Student: The target is a hydrophobin from Dendrothele bispora, with this sequence: MFNRLSTLVATIALAMAVAKAQCATGSVAECCDTTIDVTTPADPFVEIILRLLGIPASTATGSVGIDCQPGSDCGDPLCCTTAATVNIPILGGLTPVAAGCVPA

The starting design is this minibinder: DREKFWENLKSNPSYSENVDPFQEFFERWERRLENLKERRRESGRFSFREFGRDLMEHFERHVRENGIEFESEEEFDELALAFMLYFLQAFKN

Modelled complex:
């Protein structure tokens, strides 16, 4: 017979494991090929990404991610406040990027 | 991929007048990229921040030296990002 307390603890642990992503509300789990910290002042490349995302550099924190995909099944999962696809016609189309990223 | 990059650049009205200077920059960076790959294989170290700043400084200097003028900040940003992402992907491969 299972104790109700033991069953509850096991259920909570299993539910948390199934969720996989432990991102705060307002952010999403991302796996990115490349991440770059946002410094003060930001590097020129980071400023370009932030401008293309419509994010003022003065409010930006954490890191930006390049070639990102949703999920946390990777070596360095992230929680990002912005995830978008930037259209770069010279590169043949869409590049998934993320911003406001912190380690998951 | 290299050929598609150039086909897309040549067909873009924003950049088609400056194809030769952009090709010169691209070829210079291809050679620099091979040296960076060799150093990574020897040391195992890579700094994306340093890579990005190095590329942007050289790109900005090349634009200035060739008298290239962009009609908007967006045109500059998109081209700079295209070079950066192309060479980043090529570096990883």
């Amino acid at each position: 017979m299972f104790n109700r307390l033991s069953t509850l603890v096991a259920t909570i642990a299993l539910a948390m494991a199934v969720a996989k992503a432990q991102c705060a509300t307002g952010s999403v789990a991302e796996c990115c090929d490349t991440t770059i910290d946002v410094t003060t002042p930001a590097d020129p490349f980071v400023e370009i990404i932030l401008r293309l995302l419509g994010i003022p550099a003065s409010t930006a924190t954490g890191s930006v991610g390049i070639d990102c995909q949703p999920g946390s099944d990777c070596g360095d999962p992230l929680c990002c406040t912005t995830a978008a696809t930037v259209n770069i016609p010279i590169l043949g189309g869409l590049t998934p990027v993320a911003a406001g990223c912190v380690p998951a | 991929d290299r050929e598609k990059f150039w086909e897309n650049l040549k067909s873009n009205p924003s950049y088609s007048e400056n194809v030769d200077p952009f090709q010169e920059f691209f070829e210079r960076w291809e050679r620099r990229l091979e040296n960076l790959k060799e150093r990574r294989r020897e040391s195992g170290r890579f700094s994306f921040r340093e890579f990005g700043r190095d590329l942007m400084e050289h790109f900005e200097r090349h634009v200035r030296e060739n008298g290239i003028e962009f009609e908007s900040e967006e045109e500059f940003d998109e081209l700079a990002l295209a070079f950066m992402l192309y060479f980043l992907q090529a570096f990883k491969n």

Tutor: All the structures and binding effects we discuss come from computer prediction, not from laboratory measurement.

Student: The first variant combines E73Y and K92H in the binder's fourth helix. Glu73 forms a salt bridge with the target's Arg51, and Lys92 hydrogen-bonds to the target's Thr34 and Asp33 backbone. What happens?

Tutor: It is predicted to bind worse. Neither new residue keeps a stable contact, and the binder's Phe48 and Leu88 leave the target's Thr34. The lost contacts may matter, but neither swap can be blamed individually. The starting design remains the current lead.

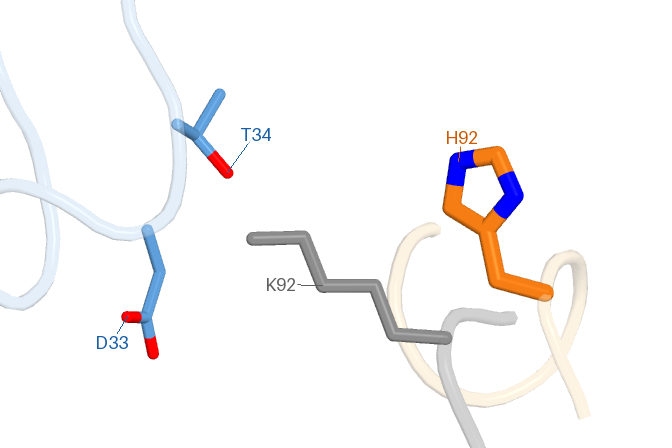
K92H beside the target's Asp33 and Thr34, with the old side chain gray, the new one orange and target residues blue. Dashes in these pictures mark polar contacts in a single prediction; the description keeps to bonds found in a majority of the models.

Student: What about E73Q alone, at that same contact with Arg51?

Tutor: The modelled interface improves, making this the current lead. Gln73 lies against Arg51 without a salt bridge, so that charge pair is evidently dispensable. The binder's Asp77 already pairs with Arg51, and a neutral neighbor may suit it better than another acid.

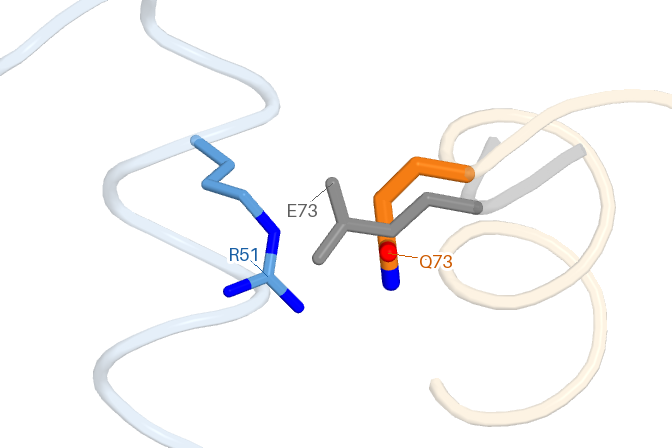
E73Q beside the target's Arg51.

Student: Next is A80L in the fourth helix, where Ala80 only grazes the target's Ile48.

Tutor: Predicted binding is about the same, so Ala80 stays. Leucine does reach Ile48, but the binder's Met56 loses that contact. The binder's Arg49 and Arg53 also give up salt bridges to the target's Asp43, while Arg49 gains hydrogen bonds nearby. Gains and losses may cancel.

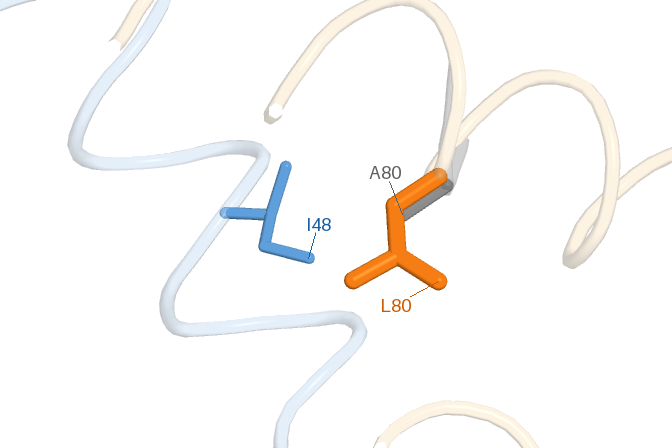
A80L beside the target's Ile48.

Student: Phe76, a turn earlier, also just brushes Ile48. How does F76V fare?

Tutor: The modelled interface deteriorates, and the swap is dropped. Val76 has no lasting target contact. So small a loss explains little; perhaps the large ring supports the binder's own helices.

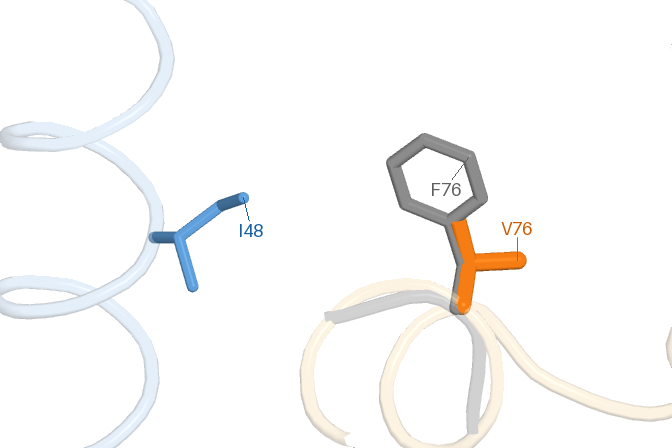
F76V near the target's Ile48.

Student: Now E78K with M84L, both in the fourth helix. Glu78 lightly touches the target's Leu52 and its loop-side stretch from Asn87 to Pro89. Met84 rests on the target's Phe45.

Tutor: This variant is predicted to bind better and becomes the current lead. Lys78 lies against Leu52 and hydrogen-bonds to the Asn87 backbone. Leu84 keeps the Phe45 contact, which the binder's Leu55 and Ala80 join as its Phe48 withdraws. Lysine offers a greasy stem and a hydrogen-bond donor, while leucine is less floppy than methionine. Either swap could be responsible.

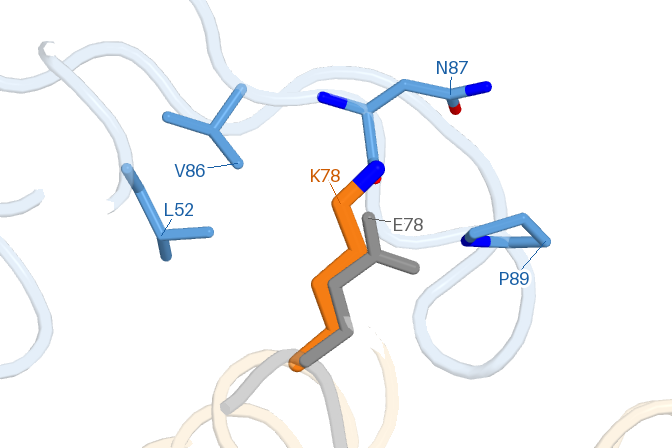
E78K beside the target's Leu52, Val86, Asn87 and Pro89.

Student: What of F5I with L79W? Phe5, in the binder's first helix, covers the target's loop residues Ile90 and Leu91. Leu79, in the fourth, scarcely reaches Ile90.

Tutor: The pair is predicted to bind worse and is discarded. Trp79 does settle on Ile90, but Ile5 only skims it and misses Leu91. The binder's Tyr15 also leaves Ile90, and its Asn8 loses a hydrogen bond to the target's Pro89 backbone. A smaller residue, a bulkier one or both may disturb the pocket around this loop.

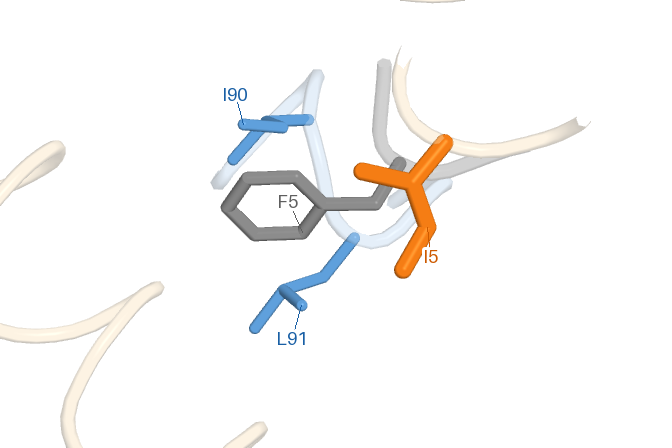
F5I beside the target's Ile90 and Leu91.

Student: R53D reverses a charge in the binder's third helix, where Arg53 has a salt bridge to the target's Asp43.

Tutor: The modelled interface improves, and this is now the current lead. Asp53 sits against the target's Pro44. The binder's Arg49 exchanges its own Asp43 salt bridge for packing and a backbone hydrogen bond at the target's Pro41, and the binder's Phe48 returns to Phe45. Charge pairing alone would suggest the opposite result. The shorter side chain may let the helix seat differently against this loop.

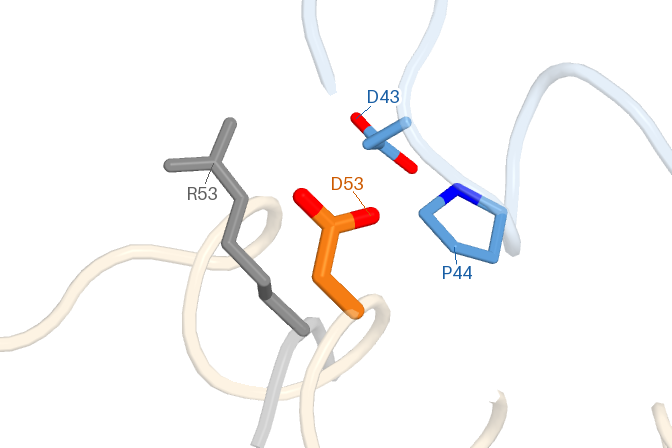
R53D beside the target's Asp43 and Pro44.

Student: Take F51E with K78R. The binder's Phe51, in the third helix, contacts the target's Phe45, while Lys78 touches Leu52 and Asn87.

Tutor: That is predicted to bind far worse, so both are rejected. Glu51 makes no stable contact, and Arg78 keeps the backbone hydrogen bond but loses the packing. Asp53 also ends up near the like-charged Asp43. Putting an acid where a ring meets Phase-separating greasy surface like Phe45 is plausibly costly, though neither swap appears alone.

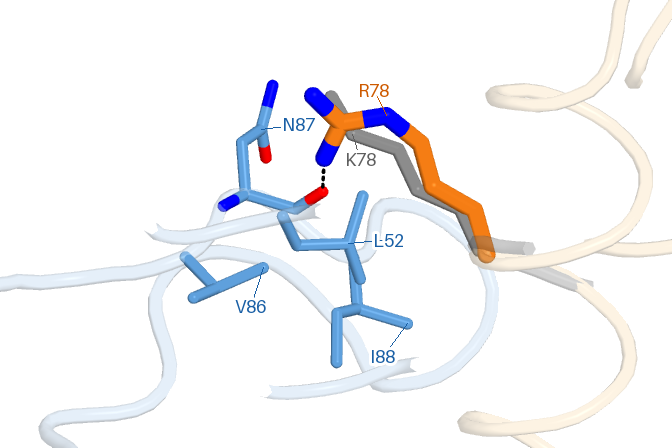
K78R beside the target's Leu52, Val86, Asn87 and Ile88.

Student: Gln89, late in the binder's fourth helix, has no consistent target contact. What does Q89R do?

Tutor: The modelled interface deteriorates, so Gln89 stays. Arg89 gains a salt bridge with the target's Asp67, but Arg49 loses its hydrogen bonds to the target's Thr39 and Pro41, Phe48 leaves Phe45, and Asp53 approaches Asp43. The new charge pair may pull the binder out of a better fit.

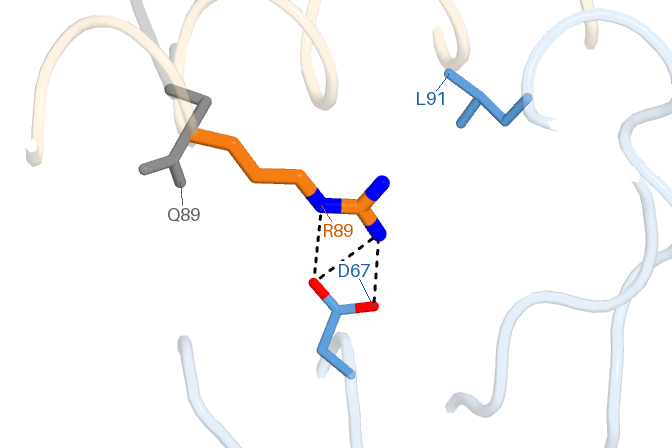
Q89R near the target's Asp67 and Leu91.

Student: And L85I? Leu85, in the same helix, touches the target's Phe45, Ile66 and Leu91.

Tutor: Predicted binding hardly changes, and leucine is kept. Ile85 holds Ile66 and Leu91, although both it and the binder's Phe48 lose Phe45. This greasy pocket seems to tolerate either branching pattern.

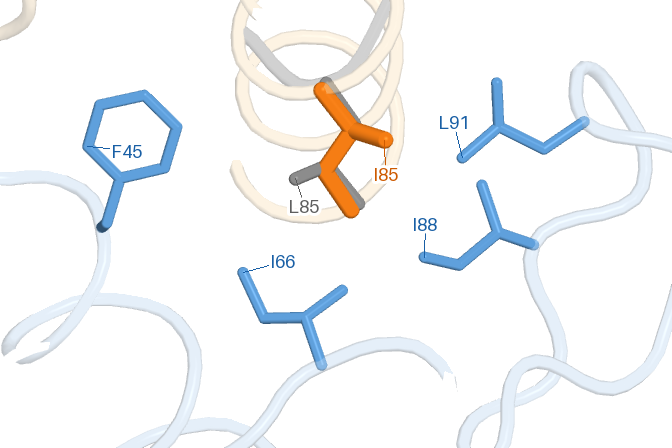
L85I among the target's Phe45, Ile66, Ile88 and Leu91.

Student: Suppose L85I comes with F48Y. The binder's Phe48, in the third helix, lies on the target's strand residues Thr34 and Ile36, and on Phe45.

Tutor: The modelled interface is about as good as the current lead's, which stands. Tyr48 retains Thr34 and Ile36, Ile85 retains Ile66 and Leu91, and neither touches Phe45. Keeping similar size and greasiness is probably enough.

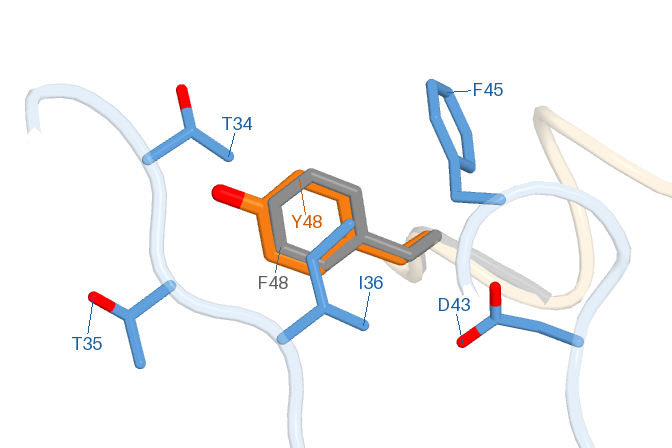
F48Y near the target's Thr34, Ile36 and Phe45, in the variant that also carries L85I.

Student: Then what about F48Y alone, starting from those same contacts?

Tutor: Again the prediction is essentially level, and Phe48 stays. Here tyrosine keeps Thr34, Ile36 and Phe45. The ring appears to do the work, with no evident benefit from the hydroxyl.

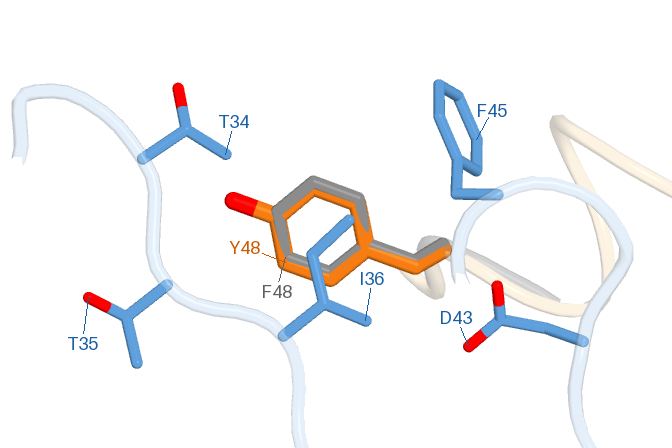
F48Y alone, near the target's Thr34, Ile36 and Phe45.

Student: Gly52, in the binder's third helix, makes only glancing contact with the target's Pro44 and Phe45. How does G52W turn out?

Tutor: The modelled interface deteriorates sharply, and glycine is retained. Trp52 reaches the target's Ile36, Phe45 and Ile66, but Phe48 loses Ile36 and Phe45, Arg49 loses its bond to Thr39, and Asp53 nears Asp43. The big ring probably displaces its neighbors, whereas glycine lets the helix lie close.

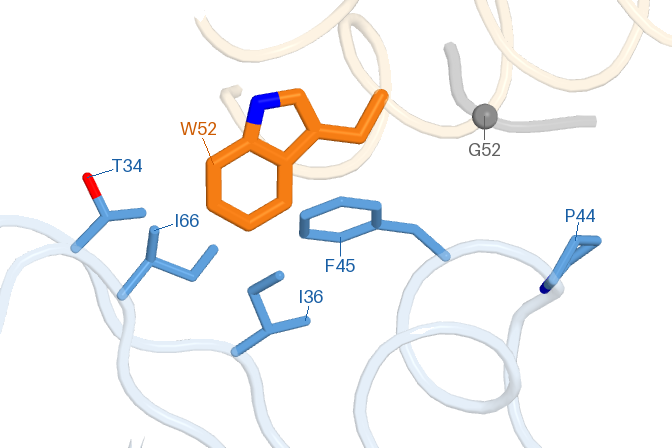
G52W among the target's Thr34, Ile36, Pro44, Phe45 and Ile66.

Student: Next, L81Q. The binder's Leu81, in the fourth helix, nestles among the target's Ile48, Ile49 and Ile88.

Tutor: It is predicted to bind far worse and is set aside. No reliable bound arrangement emerges, so its contacts can't be described. A likely reason is that an amide among isoleucines gives up water without finding hydrogen-bond partners.

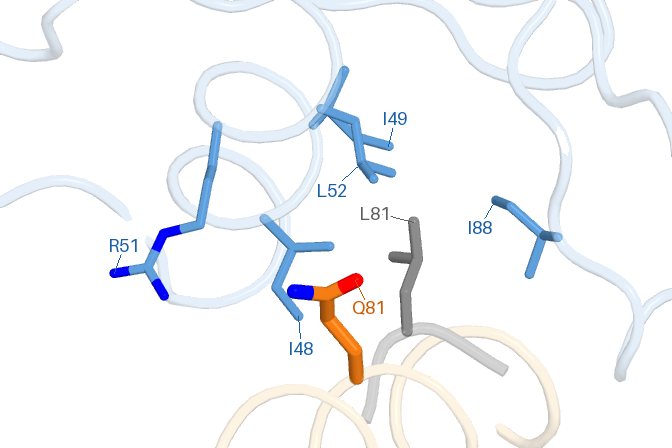
L81Q with the target's Ile48, Ile49, Arg51, Leu52 and Ile88.

Student: What about L84E, a turn further on, where Leu84 rests against the target's Pro44 and Phe45?

Tutor: The modelled interface deteriorates greatly, so Leu84 stays. Glu84 touches Phe45 but not Pro44, and the binder's Lys78 loses its packing on Leu52 and Asn87. Methionine and leucine both sit here, which suggests that the trouble is burying a charge against nonpolar surface.

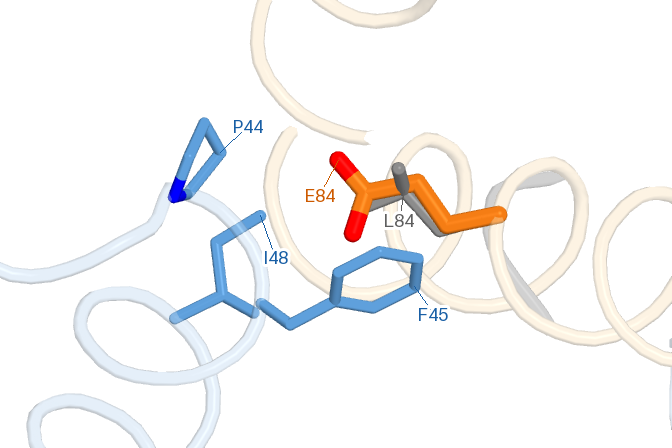
L84E beside the target's Pro44, Phe45 and Ile48.

Student: Now V19F with M56K. Val19, in the binder's second helix, makes no regular target contact. Met56, in the third, touches the target's Pro44 and Ile48.

Tutor: The variant is predicted to bind about equally well and isn't adopted. Phe19 stays clear of the target, Lys56 keeps Pro44 but loses Ile48, and the binder's Lys92 gains a hydrogen bond to Thr34. Lysine's carbon stem may partly stand in for methionine, though the swaps could also offset each other.

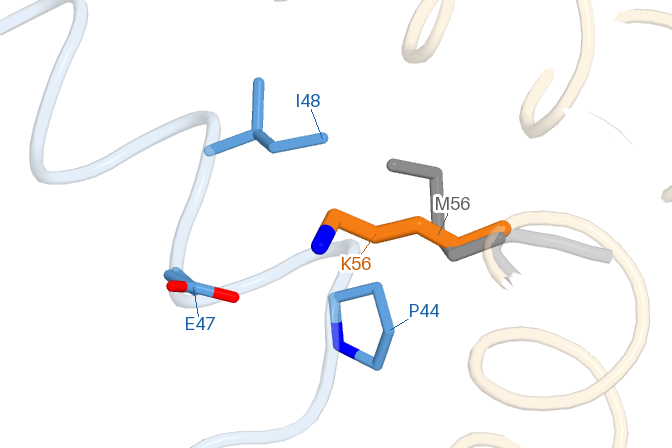
M56K near the target's Pro44, Glu47 and Ile48.

Student: And F48Y with R61K? Phe48 touches Thr34, Ile36 and Phe45, while Arg61, in the same binder helix, has no steady contact.

Tutor: There is no real change in predicted binding, and the current lead holds. Tyr48 keeps Thr34 and Ile36 but not Phe45, Arg49 loses its packing on Pro41, and Lys61 stays off the target. Both swaps are conservative, which fits the flat result.

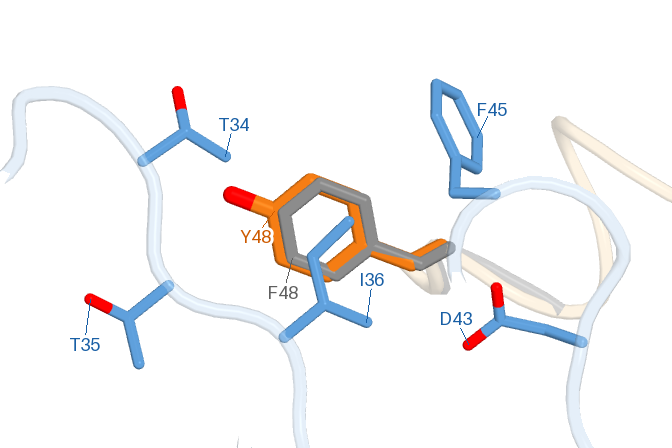
F48Y near the target's Thr34, Ile36 and Phe45, in the variant that also carries R61K.

Student: Which design comes out best overall?

Tutor: The one carrying R53D, E73Q, E78K and M84L. It is predicted to bind far better than the start, with a confidently modelled interface.

Its sequence is: DREKFWENLKSNPSYSENVDPFQEFFERWERRLENLKERRRESGRFSFREFGDDLMEHFERHVRENGIEFESQEEFDKLALAFLLYFLQAFKN

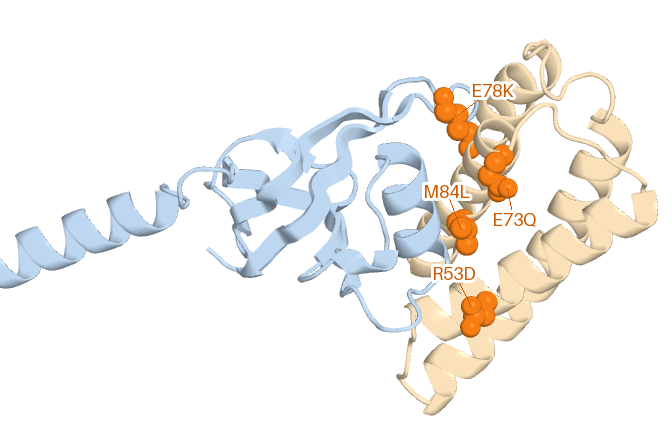
The final complex, with the target pale blue, the binder pale orange and side chains that differ from the start as orange spheres.

Student: So what does this target want from a binder?

Tutor: The predictions favor nonpolar cover for the target's helix around Phase45 and Ile48 and its loop from Ile88 to Leu91. On the binder, that means leucines at 81 and 84, leucine or isoleucine at 85, phenylalanine or tyrosine at 48, and room left by Gly52. Phe51 against the target's Phe45 and Phe5 against its Ile90 and Leu91 look worth keeping, though each is changed only in a pair, and so does Phe76.

Around that core, the favored design has the binder's Asn8, Arg49 and Lys78 hydrogen-bonding to target backbone, Asp77 pairing with the target's Arg51, a neutral Gln73 and a short Asp53. The predictions disfavor polar or charged side chains in the greasy center, bulk at position 52, and a new salt bridge that comes at the expense of the surrounding fit.